# Fitting a nanobody to a phosphopantetheine-binding protein

An arginine stood out on this target, a phosphopantetheine-binding protein from Actinomycetes. It sat one helical turn from a glutamate, placing opposite charges beside a patch of leucine, valine and alanines.

Target sequence: MSVEELARLVAGVWAELLGVEVGVDDDFYGLGGHSLIAVRTAARLRAELGLRVPVRVIMENPTPNALAALLADAVASAAR

Starting nanobody: QVQLVESGGGLVQPGGSLRLSCVASGFTLSIGYVNWFRQAPGKEREFVAGVSGVESFTYYADSVKGRFTVSRDDAKNTVYLQMNSLKPEDTGVYYCKRYFVEDWSELWGQGTQVTVSS

Here is the predicted structure of the unmutated complex.
Amino acid sequence: MSVEELARLVAGVWAELLGVEVGVDDDFYGLGGHSLIAVRTAARLRAELGLRVPVRVIMENPTPNALAALLADAVASAAR
Amino acid sequence: QVQLVESGGGLVQPGGSLRLSCVASGFTLSIGYVNWFRQAPGKEREFVAGVSGVESFTYYADSVKGRFTVSRDDAKNTVYLQMNSLKPEDTGVYYCKRYFVEDWSELWGQGTQVTVSS
Repeated sequence: MSVEELARLVAGVWAELLGVEVGVDDDFYGLGGHSLIAVRTAARLRAELGLRVPVRVIMENPTPNALAALLADAVASAAR
Repeated sequence: QVQLVESGGGLVQPGGSLRLSCVASGFTLSIGYVNWFRQAPGKEREFVAGVSGVESFTYYADSVKGRFTVSRDDAKNTVYLQMNSLKPEDTGVYYCKRYFVEDWSELWGQGTQVTVSS
């Protein structure tokens, strides 16, 4: 998946969990995000991508674009 | 031994510019991520900007978008943060960071101080 596709996936997950529209540069914390939302995000990434992403990493990369960039690298690494 | 080393910080007036460098040794940057974080006194580190290994995709926090630019020079194993139109709220220690996505271990640089003050 491209970084753009992964950013849309993350934004969609956050929109569902937070109940608001989420743009790819919107800040997770400014949208009301917190550690429980990050835990649920990790579960969705595991289900959708097969990646075990620590909650810490999700909370440290608080926009869909920032997180998607890391996810793209992780997907590429797993395919090797 | 692997490390990241930041440089280029300093004292600058509001409206000024600085370019930070993040040089990697012991590993190759071109395949992986480098993120910039900053930490003001008494605050937690906050995300600033970064560049992915895949597609060389760049991304920015809203507070710096349009003012800061990340770039990468793979021949020099270096990532840069160009900071323009600096404001006092940009003051802090700037760190570069790499995740190793195989086990999510992380490597931080030691930091470089940026002070924006008249």

Every structure and outcome here came from a prediction model, and none was measured in a lab. Numbering is sequential along each chain, not Kabat or IMGT. A script chose the swaps, and each mutant was compared with the parent, meaning the best design up to that point.

At the start, the nanobody's CDR3 lay across the target's Arg56, Val57 and Glu60, while CDR1 and CDR2 met the target helix carrying Ala69, Leu70 and Asp73.

## CDR1 and the helix around the target's Leu70

Y33F/V54Y was about as likely to bind as the parent, by the model. In CDR1, Tyr33 had packed against the target's Ala69, Leu70 and Asp73 and hydrogen-bonded to the backbone of Ala69 and Asp73. Phe33, lacking the hydroxyl, kept only Leu70, while Tyr54 in CDR2 reached the target's Ala72. Either the changes offset each other or neither mattered much, and the parent stayed.

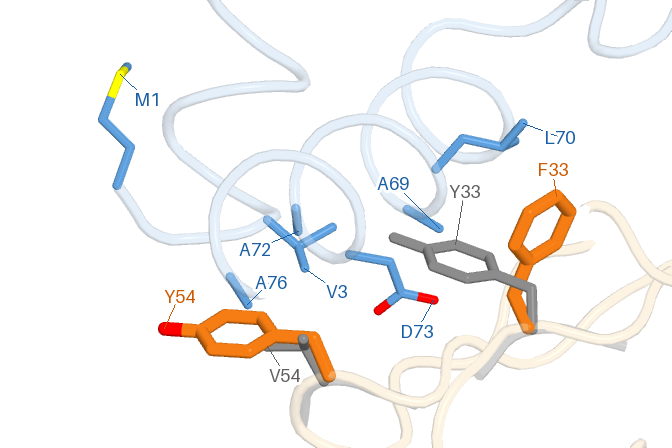
Y33F/V54Y near the target's Ala69, Leu70, Ala72 and Asp73, with old side chains gray, new ones orange and target residues blue. Here and below, any dashes link polar atoms that lie close in one sampled model; the discussion ignores those that don't recur across predictions.

N35K/F57L/E102D also left the modelled chance of binding about level. Lys35 kept the asparagine's hydrogen bond to the target's Asn61 and added one to the backbone of its Glu60. Leu57 held the target's Val3 but let go of Asn65, and Asp102 bonded to the target's Ser77. Elsewhere, contacts formed with the target's Asp73 while the framework's Phe37 and Phe47 lost their packing.

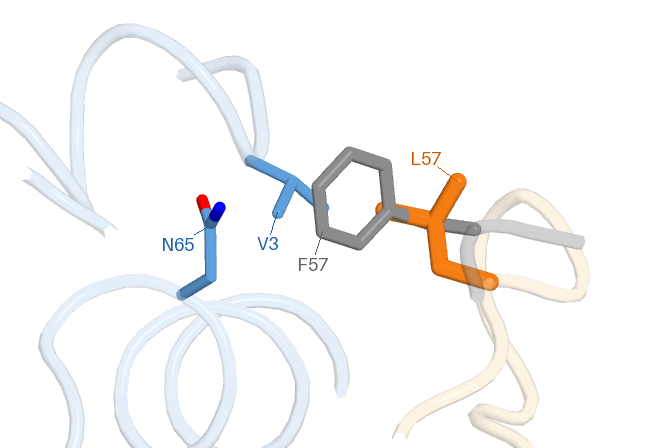
F57L beside the target's Val3 and Asn65.

With N35Y/Y99W/V101I, the model judged binding less likely. The original residues had touched the target's Val57, Glu60, Asn61, Leu70, Asp73 and Ala74, but the mutant could not be placed reliably, so there were no new contacts to read. All three side chains grew, which made crowding a reasonable guess.

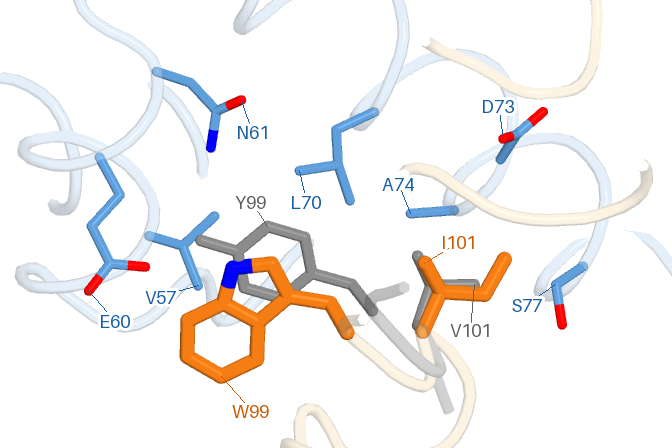
Y99W and V101I with the target's Val57, Glu60, Leu70 and Ala74.

Y33V made the nanobody far more likely to bind, by the model, and became the parent. Val33 still rested on the target's Ala69 and Leu70. The tyrosine's hydrogen bonds were gone, and the residue's own backbone now bonded to the target's Asp73. A compact, branched side chain probably let CDR1 settle against this helix more comfortably than an aromatic ring did.

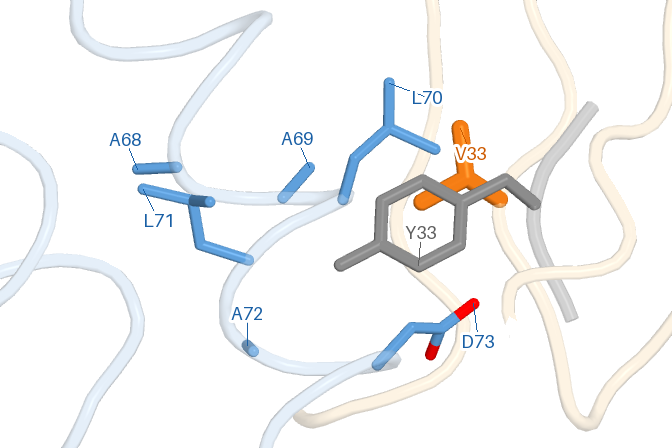
Y33V against the target's Ala69, Leu70 and Asp73.

V33I/E102N lowered the predicted likelihood of binding. Ile33 made the same contacts as valine, while position 102 in CDR3 exchanged a salt bridge with the target's Arg80 for a hydrogen bond to its Ser77. The lost charge pair was the visible suspect, though isoleucine's extra carbon could also have contributed.

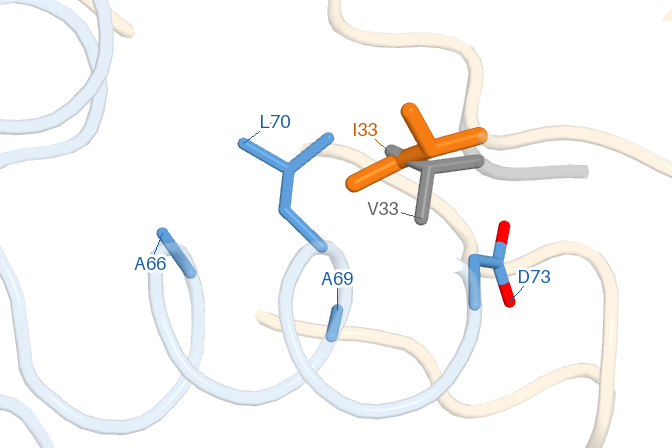
V33I with the target's Ala69, Leu70 and Asp73.

For I31L/V33T/G53S, the model saw no real change in the odds of binding. Thr33, nearly valine's shape, lost the target's Ala69 but kept Leu70 and added a hydrogen bond to Asp73. Leu31 made no lasting contact, and Ser53 only grazed that aspartate, as glycine had. Position 33 seemed to tolerate some polarity at this size, but the parent kept valine.

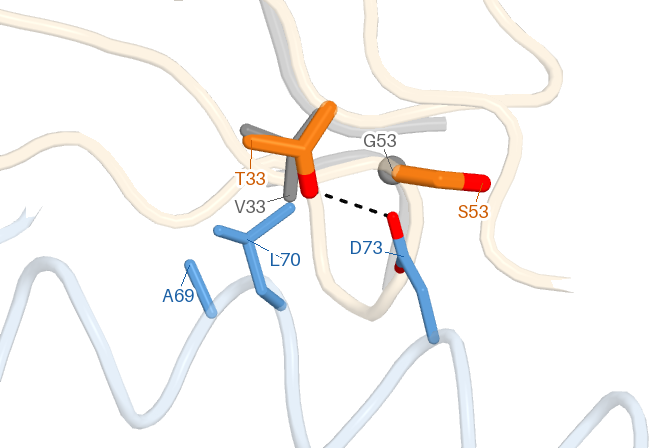
V33T and G53S near the target's Ala69, Leu70 and Asp73.

N35W alone was less likely to bind, by the model. Trp35 preserved the hydrogen bond to the target's Asn61 and added packing against Asn61 and Leu70. However, the nanobody's Phe47 came off the target's Pro62 and Ala66, and Tyr59 in CDR2 came off the target's Ala69. The rigid indole may have gained its own contacts by propping its neighbours away.

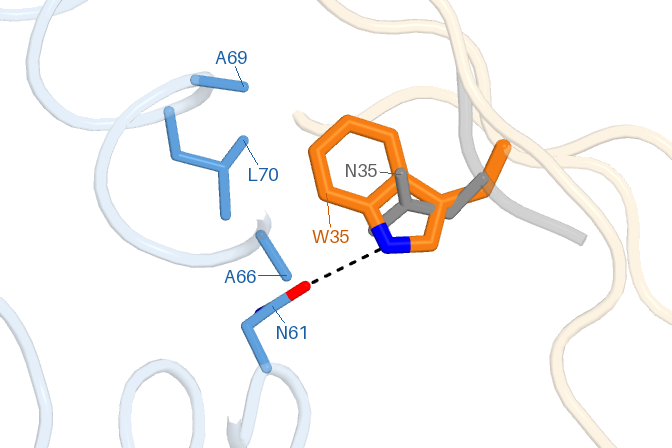
N35W among the target's Asn61, Ala66, Ala69 and Leu70.

## CDR2 and CDR3 on the target's alanines and valines

After V101H, binding was less likely in the model's view. Val101 in CDR3 had lain against the target's Asp73 and Ala74. Histidine kept Ala74 and traded Asp73 for packing and a hydrogen bond at Ser77, while the nanobody's Trp104 lost the target's Leu70. The larger, polar ring apparently disturbed a nonpolar fit worth more than the new bond.

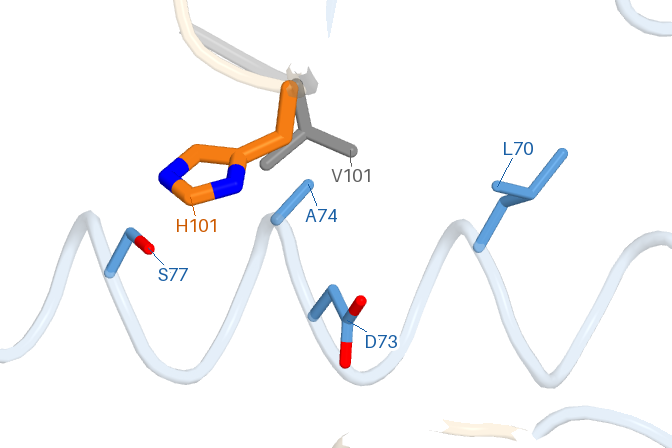
V101H beside the target's Asp73, Ala74 and Ser77.

G32I/Y59I/W104L reduced the modelled chance of binding. Trp104 had covered the target's Val53, Pro54, Val57, Leu70 and Ala74 and hydrogen-bonded to the backbone of its Arg52. The mutant docked differently, with Leu104 over at the target's Val3, Glu4 and Asn65, Ile59 on the target's Ala74, and Ile32 without a stable partner. Losing the broad indole plausibly drove the move, though that swap was never tested alone.

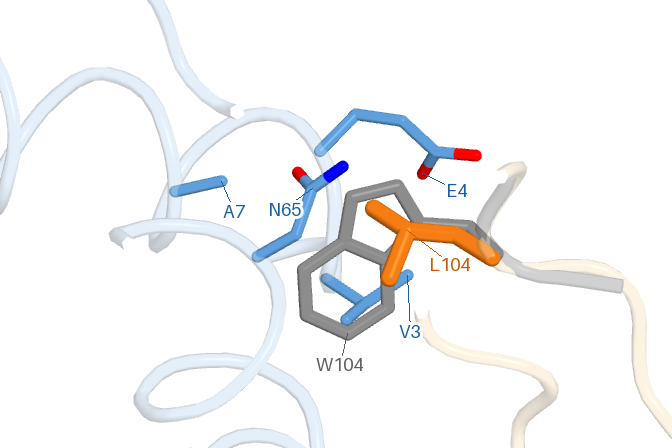
W104L near the target's Val3, Glu4 and Asn65, with the parent laid onto the mutant's pose.

The model also rated G53L/Y59L less likely to bind. In CDR2, Tyr59 had spanned the target's Asn65, Ala66 and Ala69, whereas leucine reached only Ala66. Leu53 found nothing to hold, the framework's Phe47 lost its packing, and Val33 lost its backbone bond to the target's Asp73. A flat ring may cover those small helix residues better, though replacing glycine could also have strained the loop.

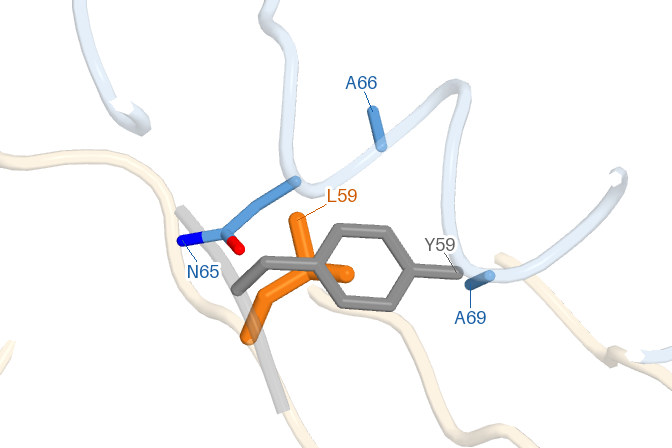
Y59L over the target's Asn65, Ala66 and Ala69.

## CDR3 beside the target's Arg56 and Glu60

V33M/Y99R came out less likely to bind, by the model. Tyr99 had packed against the target's Val57 and Leu70 and hydrogen-bonded to its Glu60 and Asn61. Arg99 formed a salt bridge with that glutamate but brought positive charge close to the target's Arg56, which lost its bridge to the nanobody's Glu106. Met33 also gave up the target's Ala69, so repulsion was only one candidate cause.

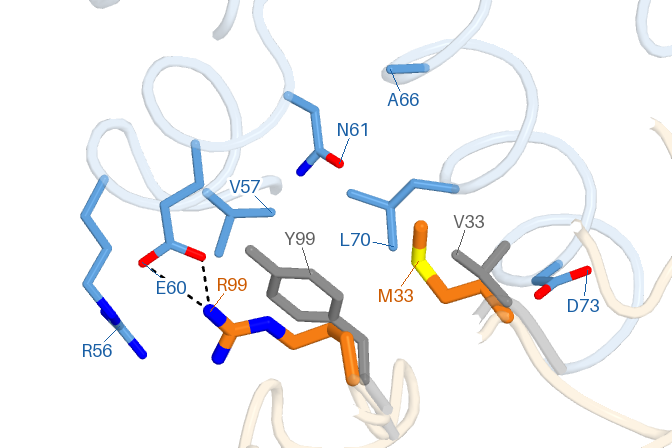
Y99R and V33M with the target's Arg56, Glu60, Leu70 and Asp73.

Predicted odds of binding fell with Y59S/Y99W. Ser59 kept the target's Asn65 and Ala66 but no longer reached Ala69. Trp99 lay against the target's Val57, Glu60 and Leu70 without the tyrosine's hydrogen bonds. Too little side chain at 59, too much at 99, or both could have been responsible.

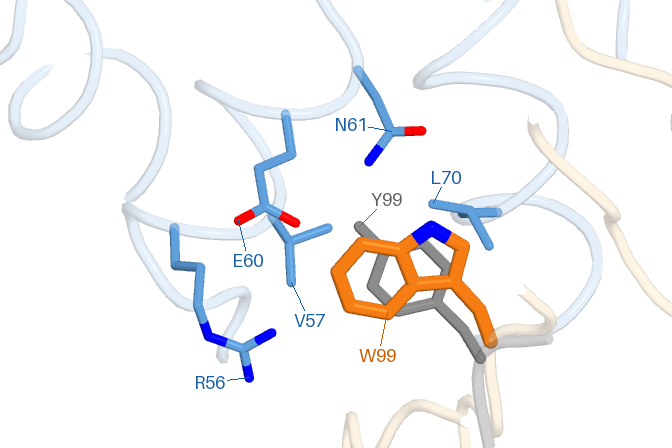
Y99W against the target's Val57, Glu60, Asn61 and Leu70.

S52A/Y99H/E102W was another mutant the model found less likely to bind. Ala52 touched the target's Ala69 just as serine had. His99 retained only the target's Leu70, which the nanobody's Trp104 no longer reached. Trp102 gave up the salt bridge to the target's Arg80 and made no dependable contact in return.

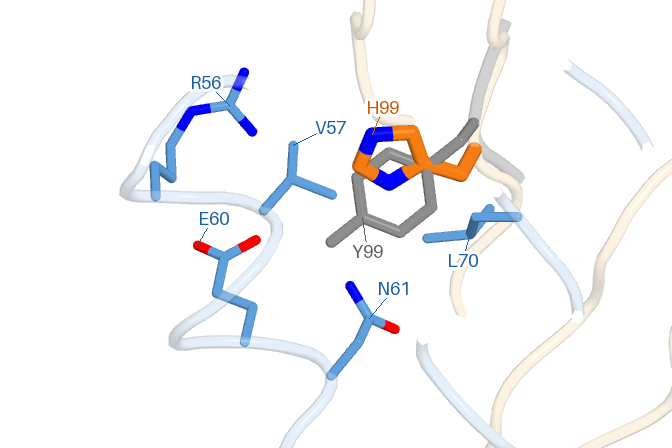
Y99H near the target's Val57, Glu60, Asn61 and Leu70.

Y99N by itself left binding about equally likely, by the model, and was not kept. Like histidine, Asn99 held only the target's Leu70, and the nanobody's Trp104 again lost that leucine. The tyrosine's hydrogen bonds therefore looked dispensable, which shifted suspicion in the previous mutant toward the other swaps, especially E102W.

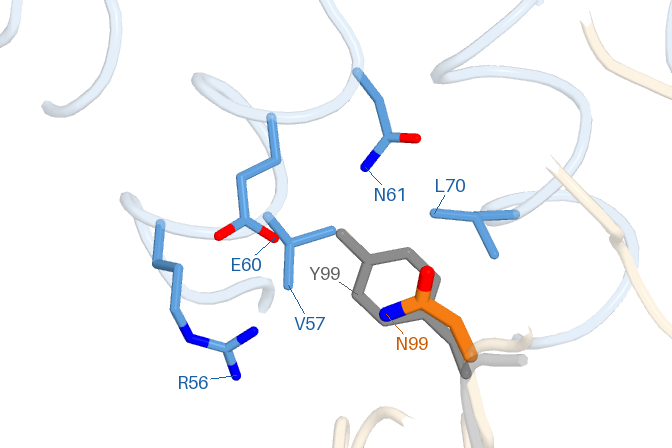
Y99N with the target's Val57, Glu60, Asn61 and Leu70.

E106Q made no appreciable difference to the predicted likelihood of binding. Glu106 had been attracted to the target's Arg56 while sitting near the like charge of its Glu60. Neutral glutamine hydrogen-bonded to the arginine, so the lost salt bridge and the relieved repulsion may have cancelled. The parent remained the Y33V design.

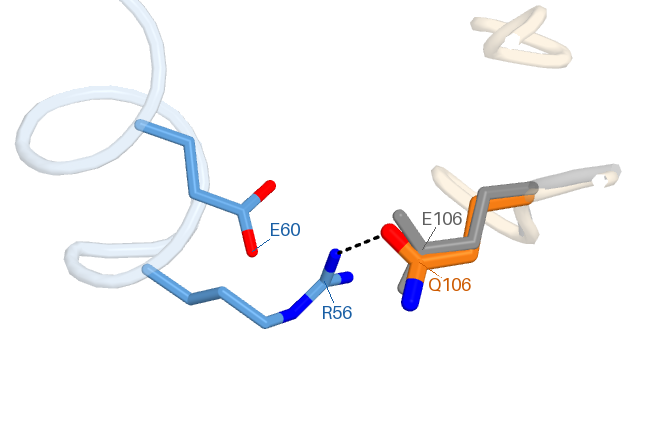
E106Q facing the target's Arg56 and Glu60.

## Loop positions around the rim

I31T/F100Y was more likely to bind, by the model, and both swaps were carried forward. Ile31 in CDR1 had only brushed the target's Asp73, and Thr31 had no consistent partner. Neither ring at position 100 in CDR3 held on to the target. Both swaps added a hydroxyl, but the contacts did not explain the gain.

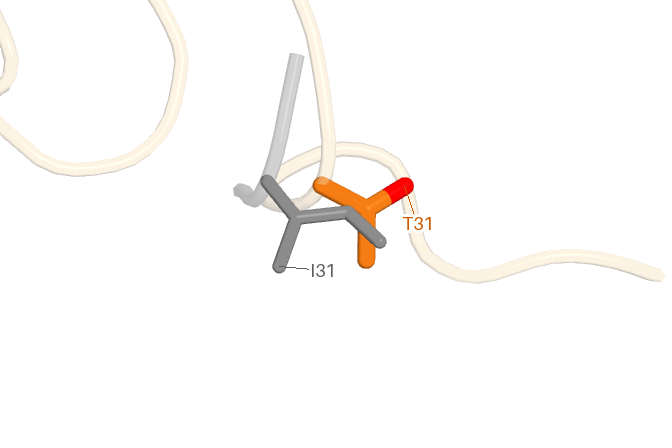
I31T, with no target residue close enough to be drawn.

G32I/E55G/E106Q raised the modelled chance of binding and became the parent. Ile32 skimmed the target's Asp73 as glycine had, Gly55 dropped a marginal contact with the target's Val3, and Gln106 again replaced the salt bridge to the target's Arg56 with a hydrogen bond. Since E106Q alone had been neutral, the gain probably involved the other swaps or the combination. Altered loop shape or less negative charge facing an acidic surface might have helped.

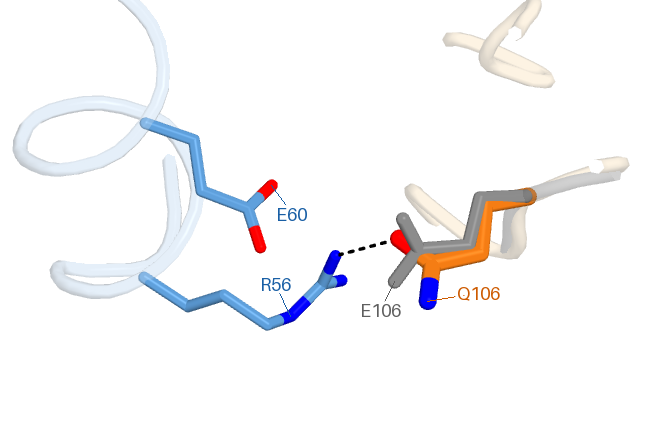
E106Q beside the target's Arg56 and Glu60.

I32V/F57L was neither more nor less likely to bind, by the model, so the parent stood. Val32 stayed at the fringe of the target's Asp73, and Leu57 kept the target's Asn65 but lost Val3. In the framework, Lys65 went from a salt bridge with the target's Asp25 to a bond with its backbone, and Asp62 approached the like-charged target Asp27. The ring at 57 appeared optional.

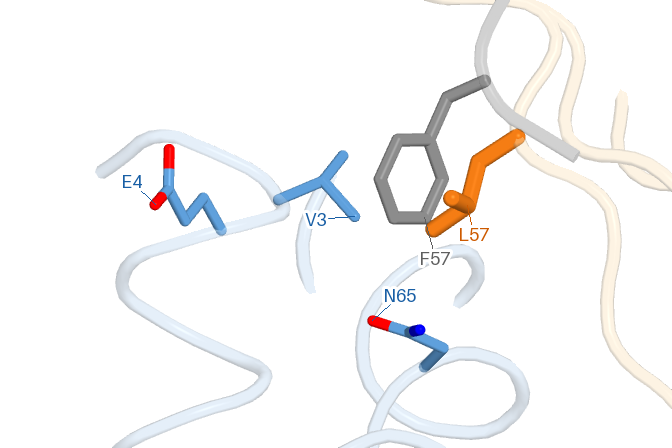
F57L near the target's Val3, Glu4 and Asn65.

The model put F57Y/Y99L about level with the parent in its chance of binding, and it was not adopted. Tyr57 kept the target's Val3 and exchanged Asn65 for Ala69, which the nanobody's Val33 released. Leu99 held only the target's Leu70, while Gly53 and Val54 in CDR2 gained backbone bonds to the target's Asp73. A smaller side chain at 99 again seemed tolerable.

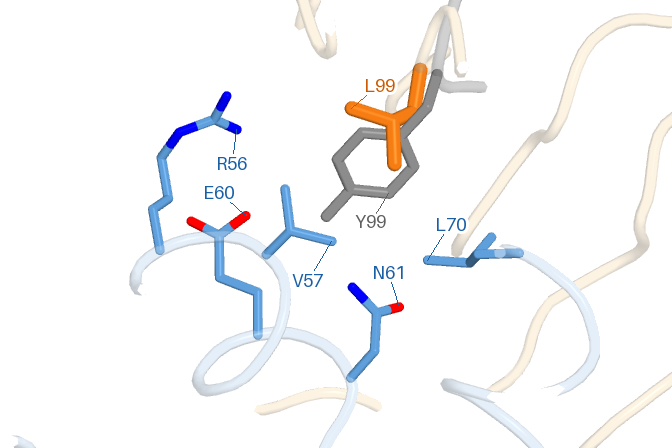
Y99L among the target's Val57, Glu60, Asn61 and Leu70.

## The whole interface

The best design carried I31T/G32I/Y33V/E55G/F100Y/E106Q. By the model it was far more likely to bind than the starting nanobody, and its interface was predicted with confidence.

Final nanobody: QVQLVESGGGLVQPGGSLRLSCVASGFTLSTIVVNWFRQAPGKEREFVAGVSGVGSFTYYADSVKGRFTVSRDDAKNTVYLQMNSLKPEDTGVYYCKRYYVEDWSQLWGQGTQVTVSS

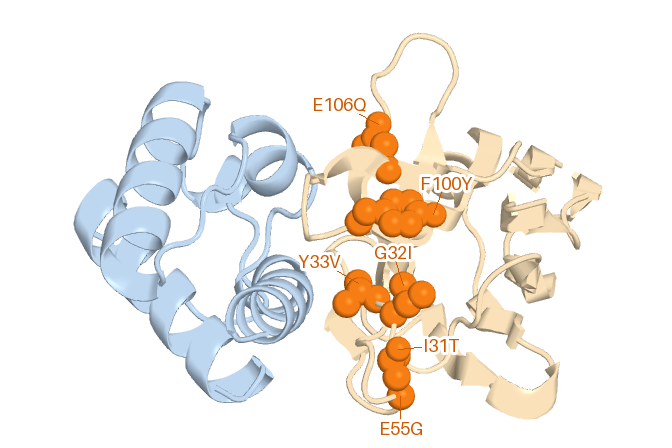
The final complex, with the target pale blue, the nanobody pale orange and side chains that differ from the start as orange spheres.

Most clearly, the predictions favored a small, branched side chain at nanobody position 33, against the target's Ala69 and Leu70. They also favored keeping Trp104 across the patch around the target's Pro54 and Val57, Tyr59 along the target's Asn65 to Ala69, and an acidic residue at 102 near the target's Ser77 and Arg80, although that evidence came from combined swaps. Compact Val101 suited the target's Ala74, and a polar, nonaromatic residue at 35 suited its Asn61.

Around these, the nanobody's Phe37 and Phe47 supplied framework packing, and its Lys97 and Lys65 paired with the target's Glu60 and Asp25, though none of the four was varied. Position 57 accepted leucine or either ring tried, 99 accepted tyrosine, asparagine or leucine, and 106 could meet the target's Arg56 with glutamate or glutamine. The rim swaps were favored only as sets.

The predictions argued against large aromatics at 35, histidine at 101 and, less certainly, arginine or tryptophan at 99, anything larger than valine at 33, or shrinking the rings at 59 and 104. On this surface, an added contact was a poor guide unless the neighbouring residues kept theirs.